# Nanobody variants against a Verrucomicrobiaceae plasmid stabilization protein

The binder covers a mostly helical face of a plasmid stabilization protein from Verrucomicrobiaceae, with a short stretch of strand at one edge. This surface mixes nonpolar side chains with acidic and basic ones. The binder is a nanobody (VHH) of 126 residues.

Target sequence, possibly a single domain of the protein: MTVHVLRSAHEDILKAARFYEKQEKGLGERVIAFLETEVMKLGETAGIHPVHRGFYRAVVQGAFPYYLIYYTVDSKGVHVRAILDHRRNPSKIRRRLRDV

Starting nanobody: QVQLVESGGGLVQAGGSLRLSCAASGRLIGIVYMGWFRQAQGKEREFVATIYLLSDDTYYTNSVKGRFTISRDDATNTVYLQMNSLKPEDTAIYYCAAKRLNSGGRVDLASNYQYWGQGTQVTVSS

Predicted structure:
């Protein structure tokens, strides 16, 4: 399936990458490369993840295991709507998901 | 996959100002530099300015320092080139370009950028 990263999710990725880049030069690109790989895997695995609040939710594993990928699936493919740190306050996650 | 669309070019008198915009769309996840190159008639395409999207560090060719400013808005899809104190020698087609993560090479070389816009003409009259 084709994977589409919506503007909201792209902004999430850049925010994450900028956070790590401030900690160490070069970490931001590592995070982007990692998240790009995880997002593209959804082309093969879409629809197998549990549904949370109307979205499929993939729990990311590996080098940066802090992220939840929220996505939907339709006839045009996979739509990645948000990529959020699962250590955030649940009420902030719920608020964010109303906006996507 | 990645589309870059420039706007804001035109005719301006020497000493004047223009603001170029580059709107990016498509699969942007791995883009880490966005910048501007220009090509005057009969010359090779040359570096003008670029911005690193992860730190907002900026780089300029010497001939535009102090006159041109590259910036991005809070959304990461648009970059701008504010061109002040324009000179006839700034006359060129201005191209937006984007460079992927881990693609290597110097940021001031056009061959190291993977995506290009169609260009917008800037003409500075004396």
């Amino acid at each position: 399936m084709t994977v589409h990263v919506l503007r909201s999710a792209h902004e999430d990725i850049l925010k994450a990458a900028r956070f790590y880049e401030k900690q160490e030069k070069g970490l931001g690109e590592r995070v982007i490369a990692f998240l790009e790989t995880e997002v593209m895997k959804l082309g093969e695995t879409a629809g197998i993840h549990p549904v949370h609040r109307g979205f499929y939710r993939a729990v990311v594993q590996g080098a940066f295991p802090y992220y939840l990928i929220y996505y939907t699936v339709d006839s045009k493919g996979v739509h990645v709507r948000a990529i959020l740190d699962h250590r955030r306050n649940p009420s902030k996650i719920r608020r964010r998901l109303r906006d996507v | 996959q990645v589309q870059l669309v420039e706007s804001g070019g035109g005719l301006v008198q020497a000493g004047g100002s223009l603001r170029l915009s580059c709107a990016a769309s498509g699969r942007l996840i791995g883009i880490v530099y966005m910048g501007w190159f220009r090509q005057a008639q009969g010359k090779e395409r040359e570096f003008v300015a670029t911005i690193y999207l992860l730190s907002d560090d900026t780089y300029y060719t010497n001939s535009v320092k102090g006159r041109f400013t590259i910036s991005r808005d809070d959304a990461t899809n648009t970059v701008y080139l504010q061109m002040n104190s324009l000179k006839p020698e700034d006359t060129a087609i201005y191209y937006c370009a984007a460079k992927r993560l881990n693609s290597g090479g110097r940021v001031d070389l056009a061959s190291n950028y993977q995506y290009w816009g169609q260009g917008t003409q800037v003409t500075v009259s004396s």

All structures and binding changes described here are predictions from a computational model, not observations. Residues are numbered sequentially along each chain, not by an antibody scheme. Each variant is built from and compared with the reference, the best design so far, which begins as the starting nanobody. Replacements are always in the binder.

## 1. I29H

I29 in CDR1 rests against the target's I13 and E36. With histidine here, the nanobody is expected to be a much weaker binder, and the model cannot place it reliably. A polar ring is probably a poor substitute for a branched hydrocarbon beside I13.

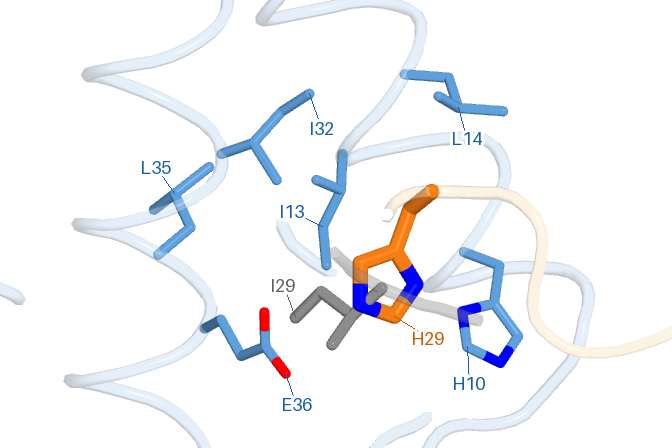
I29H near the target's H10, I13, I32 and E36, with the old side chain in gray, the new one in orange and target residues in blue. Dashes in these pictures mark polar contacts in a single prediction; a bond that most other predictions lack is treated as absent in the text.

## 2. L53Q

L53 in CDR2 hydrogen-bonds to the target's R18 through its backbone. The calculation disfavors glutamine. That bond survives, but the binder's N102 loses its backbone hydrogen bond to the target's E29, so the cost may arise away from the replaced residue.

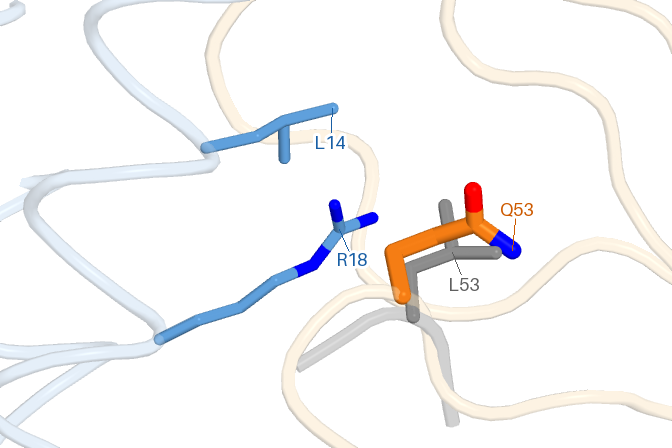
L53Q beside the target's L14 and R18.

## 3. N102S

N102 in CDR3 makes a backbone hydrogen bond to the target's E29. Predicted affinity decreases sharply with serine, which has no lasting contact with the target. Serine has the same backbone groups, so the asparagine side chain may help shape the loop.

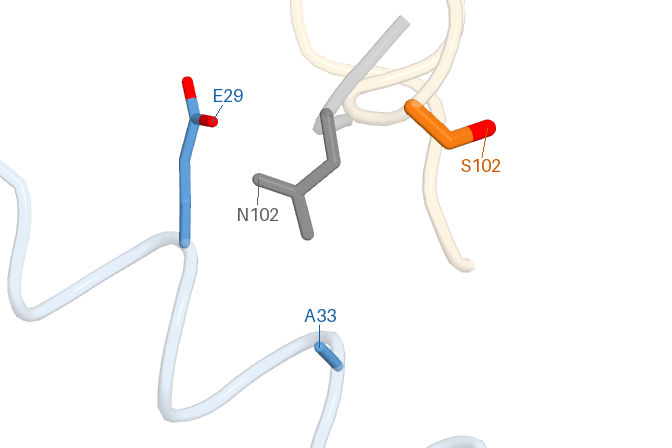
N102S with the target's E29 and A33.

## 4. G30N

G30 in CDR1 only grazes the target's I32 and E36. The asparagine variant scores below the reference. It adds no real contact, while the binder loses both R100's salt bridge to the target's E36 and N102's bond to E29. A side chain here may disturb the neighboring CDR3.

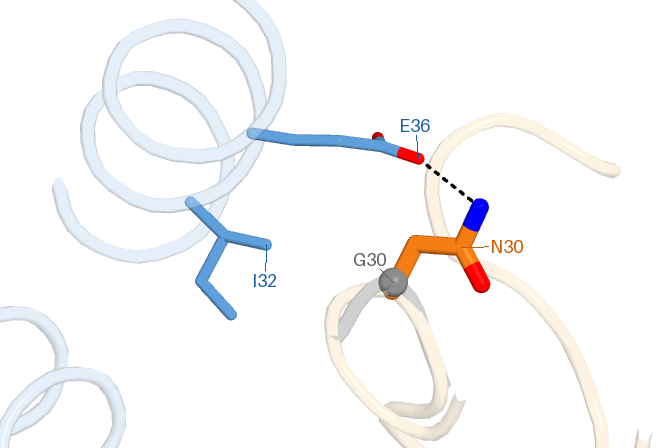
G30N next to the target's I32 and E36.

## 5. R27L

R27 in CDR1 makes only slight contact with the target's M40. Leucine is predicted to boost binding. It settles against the target's V5 and M40, and the binder's I29 now also reaches V39. This nonpolar patch likely suits a hydrocarbon better than a charged group that is costly to bury. R27L is carried forward.

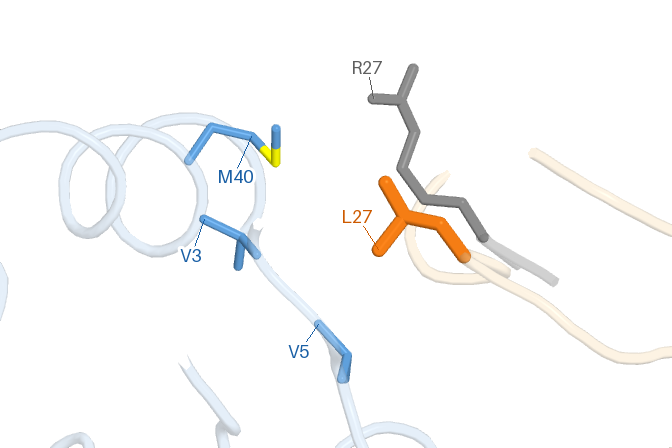
R27L by the target's V3, V5 and M40.

## 6. Y52S/L54I

In CDR2, Y52 lies against the target's E29 and hydrogen-bonds to it, while L54 sits among the target's A17, E21, G28, E29 and I32. The double variant scores about level with the reference, which stays unchanged.

I54 keeps leucine's partners, as suits a similar nonpolar residue. S52 no longer engages the target, and the binder's L101 and N102 lose their contacts with E29. The contacts do not explain why these losses cost so little.

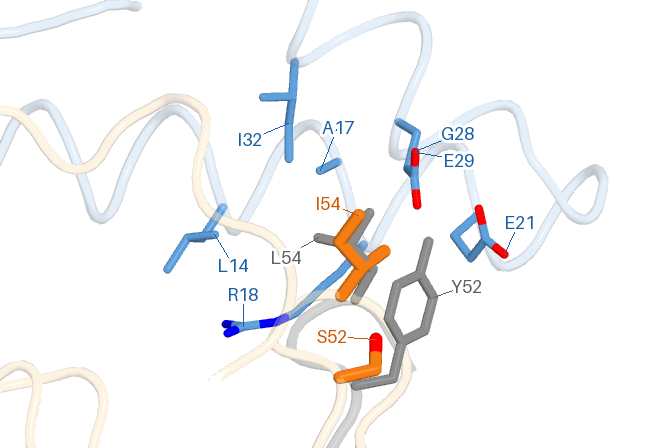
Y52S/L54I with the target's A17, E21, G28, E29 and I32.

## 7. L101H

L101 in CDR3 lies across the target's E29, I32 and A33. Predicted affinity increases with histidine. The ring keeps those contacts and adds a hydrogen bond to the target's E36, which leucine's side chain cannot make. Covering the helix while pairing with its acid is the likely advantage, and L101H joins the reference.

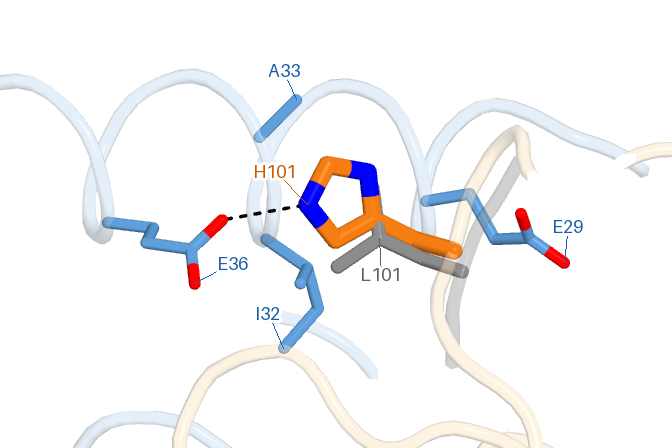
L101H against the target's E29, I32, A33 and E36.

## 8. I29H

In the current reference, I29 contacts the target's V5, I13, E36 and V39. Histidine is strongly disfavored by the calculation.

This time there is a pose to inspect. H29 touches the target's H10, I13 and E36, hydrogen-bonding to E36 and, through its backbone, to H10. However, it leaves V5 and V39, the binder's L27 parts from M40, and framework N77 loses a hydrogen bond to H10. The new polar bonds apparently cannot repay the lost nonpolar contact.

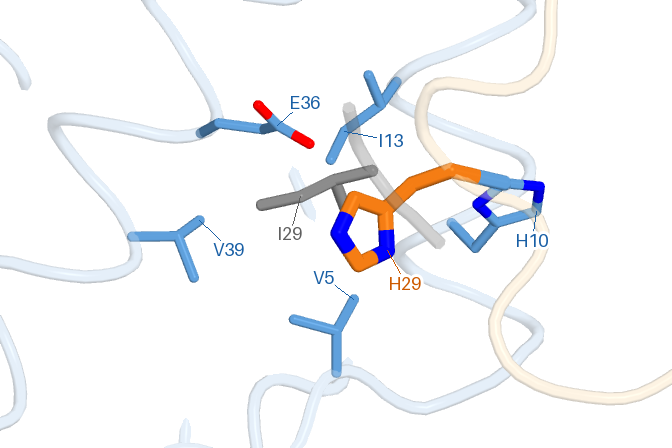
I29H among the target's V5, H10, I13, E36 and V39.

## 9. V32H/L54M

V32 in CDR1 touches the target's E29, and L54 occupies the site bounded by the target's A17, E21, G28, E29 and I32. Together the replacements are predicted to diminish binding greatly, and no dependable pose emerges. Histidine may crowd E29, or flexible methionine may fit less well than leucine, but their effects cannot be separated.

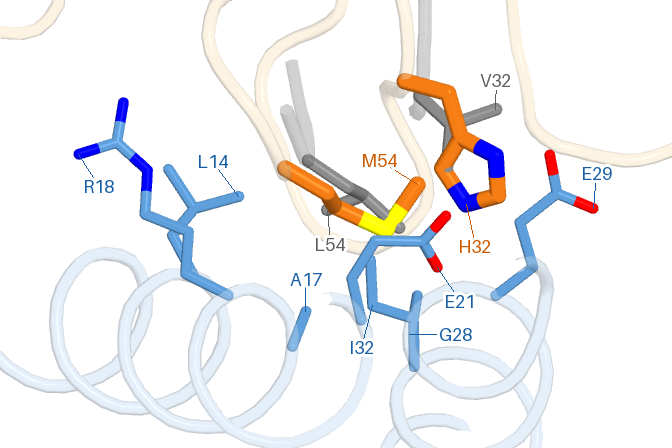
V32H/L54M with the target's A17, E21, G28, E29 and I32.

## 10. L53Q

L53 still makes its backbone hydrogen bond to the target's R18. In this background, glutamine leaves predicted affinity essentially unchanged and is not adopted. The bond persists, though the binder's H101 loses contact with the target's E29. Read with variant 2, this suggests that glutamine adds nothing to a backbone contact and that any cost depends on the surrounding residues.

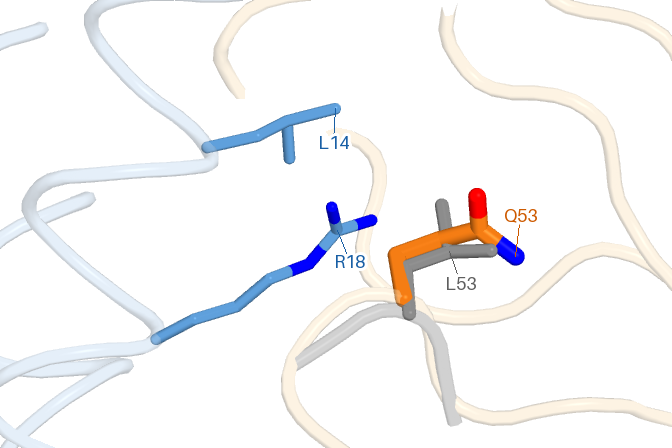
L53Q near the target's L14 and R18.

## 11. D56E

D56 in CDR2 has no consistent contact with the target in this reference. The calculation has no real preference between it and glutamate, so aspartate stays. The longer side chain keeps the charge and also finds no partner, which likely explains the indifference.

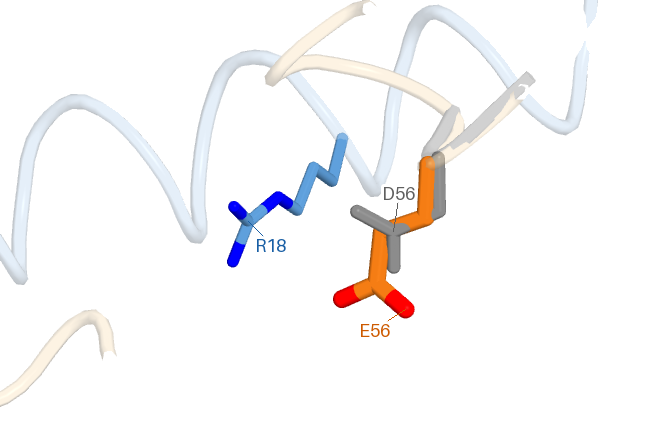
D56E and the target's R18.

## 12. L28N/S55H

L28 in CDR1 leans on the target's H10 and bonds to it through the backbone, while S55 in CDR2 just brushes the target's E21. The variant scores far below the reference.

N28 is left barely in reach of H10, while H55 comes to rest on E21. The salt bridge to the target's R18 passes from framework D74 to the binder's D56. The loosened hold on H10 is a plausible cause, though H55 may contribute.

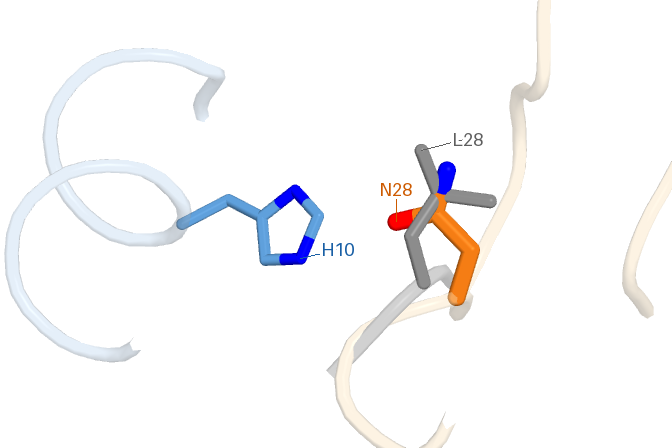
L28N beside the target's H10.

## 13. L53D/L54N

L53 supplies the backbone bond to the target's R18, and L54 fills the site between the target's A17 and I32. This variant is expected to be a far weaker binder, and its placement on the target is uncertain. Making both leucines polar probably sacrifices nonpolar burial and may loosen CDR2, but neither replacement can be blamed alone.

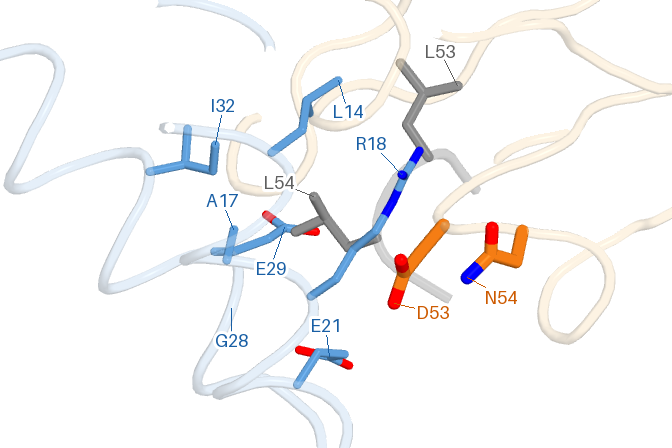
L53D/L54N laid onto the earlier design's pose, near the target's L14, A17, R18, E29 and I32.

## 14. G105R

G105 in CDR3 makes no lasting contact with the target. Predicted affinity stays about the same with arginine, and glycine is retained. R105 does not engage the target either, so the added charge probably lies outside the interface.

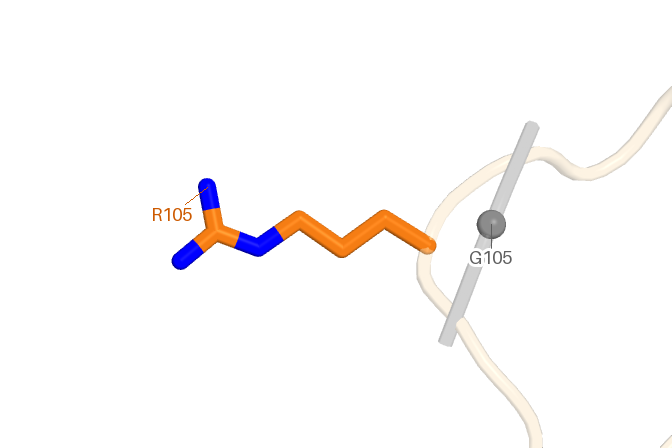
G105R, with no target residue close enough to be drawn.

## 15. L28Y/H101Y

L28 holds the target's H10 by side-chain contact and a backbone hydrogen bond. H101 covers the target's E29, I32 and A33 and hydrogen-bonds to E36. The pair of tyrosines is favored by the calculation, and both enter the reference.

Each keeps its predecessor's contacts. The binder's D56 takes over the salt bridge to the target's R18 from D74, and N77 loses its bond to H10. Larger rings may cover the same partners more fully, but the gain cannot be assigned to either one.

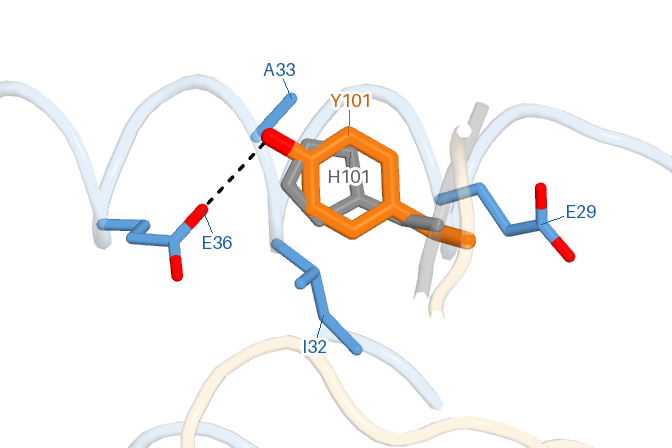
H101Y over the target's E29, I32, A33 and E36.

## 16. L27P

L27 nestles against the target's V5 and M40. Proline is predicted to diminish binding. It loses hold of the target, although the binder's I29 picks up V5. Its short ring probably cannot reach across the patch and may constrain the loop, so being nonpolar does not seem to be enough.

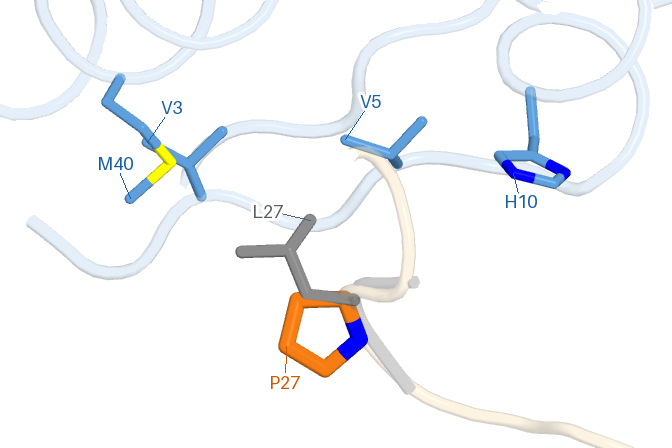
L27P near the target's V3, V5, H10 and M40.

## 17. Y28N

Y28 lies against the target's H10 and makes a backbone hydrogen bond to it. With asparagine, predicted affinity decreases. N28 still touches and hydrogen-bonds to H10, so the contacts alone say little about why. A small amide likely covers the histidine less well than an aromatic ring does.

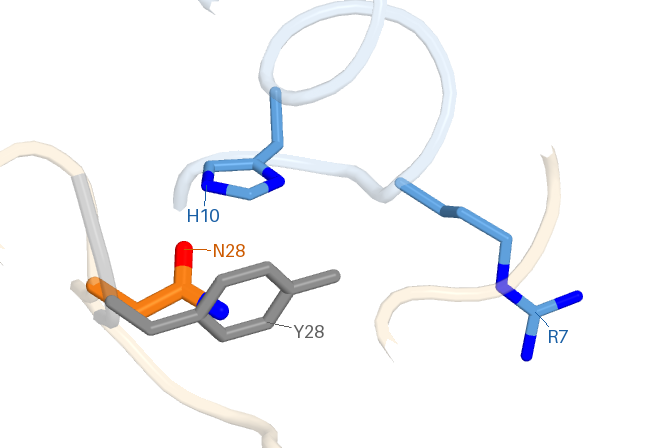
Y28N with the target's R7 and H10.

## 18. Y28N/G30H

Y28 engages the target's H10, and G30 skims the target's I32 and E36. The calculation heavily disfavors this combination.

N28 nearly loses H10, and H30 presses against E36. The binder's N102 regains its bond to E29, but R100's salt bridge to E36 breaks, L27 leaves M40 and I29 leaves V39. The drop exceeds that of Y28N alone, suggesting an added cost from G30H. Since G30N breaks the same bridge, this position probably has little room for a side chain.

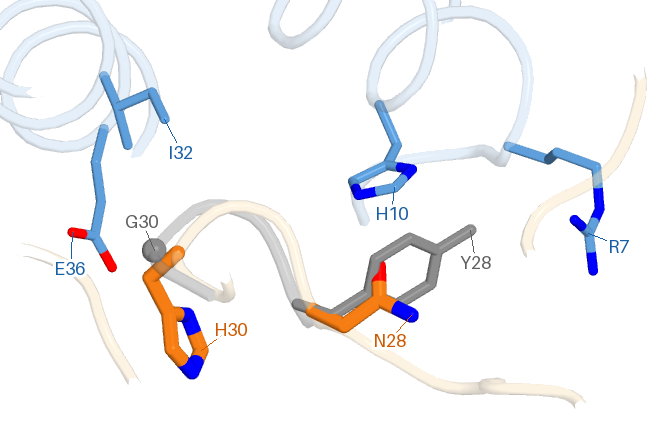
Y28N/G30H near the target's R7, H10, I32 and E36.

## 19. R100V

R100 in CDR3 forms a salt bridge with the target's E36. The valine variant is expected to be a much weaker binder. Short and uncharged, V100 makes no sustained target contact. CDR1 suffers too: L27 trades the target's V5 and M40 for H10, and I29 loses V39. The bridge may therefore help seat CDR1 as well as supply attraction of its own.

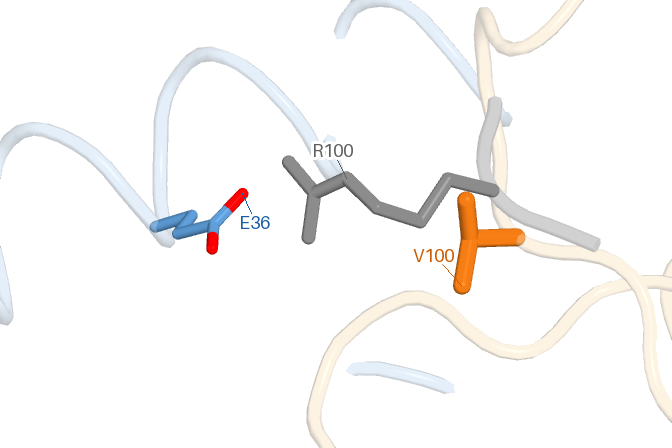
R100V and the target's E36.

## The final design

The best design is variant 15, which differs from the start by R27L/L28Y/L101Y. It is expected to be a far stronger binder than the starting nanobody, and its interface is modelled with confidence.

Final sequence: QVQLVESGGGLVQAGGSLRLSCAASGLYIGIVYMGWFRQAQGKEREFVATIYLLSDDTYYTNSVKGRFTISRDDATNTVYLQMNSLKPEDTAIYYCAAKRYNSGGRVDLASNYQYWGQGTQVTVSS

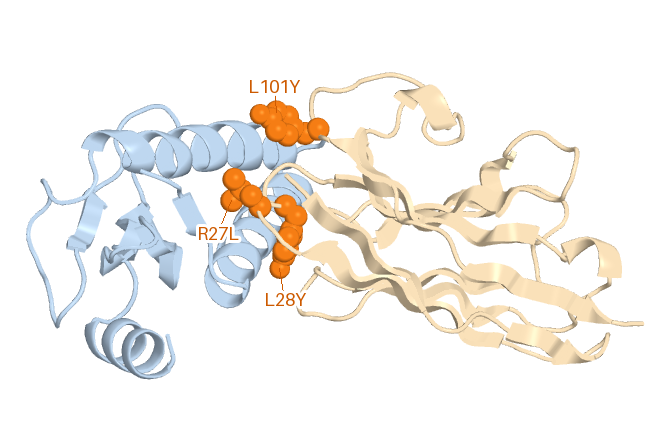
The whole final complex, with the target in pale blue, the binder in pale orange and the side chains that differ from the start as orange spheres.

## What the predictions favor against this target

In CDR1, the predictions favor branched nonpolar side chains: L27 on the target's V5 and M40, and I29 on its I13 and V39. Between them, position 28 does better with tyrosine than asparagine against the target's H10. Position 30 is best left as glycine.

In CDR3, the target's E36 calls for a positive partner, R100, and a ring at 101 that can hydrogen-bond to it while covering E29, I32 and A33. Histidine and tyrosine both do this in the models. Asparagine is preferred to serine at 102 in the starting design, although its bond to E29 is absent from the final one.

In CDR2, leucine or possibly isoleucine at 54 suits the site between the target's A17 and I32, while position 53 binds R18 through its backbone. Y52 contacts E29 but appears dispensable, at least alongside L54I. The replacements tried at 56 and 105 make little predicted difference.

The calculation argues against arginine or proline at 27, histidine at 29, added bulk at 30, loss of the arginine at 100, and the pairs L53D/L54N, V32H/L54M and L28N/S55H. A new hydrogen bond appears to pay off when the existing nonpolar contacts survive, as at 101, but not when it displaces them, as at 29.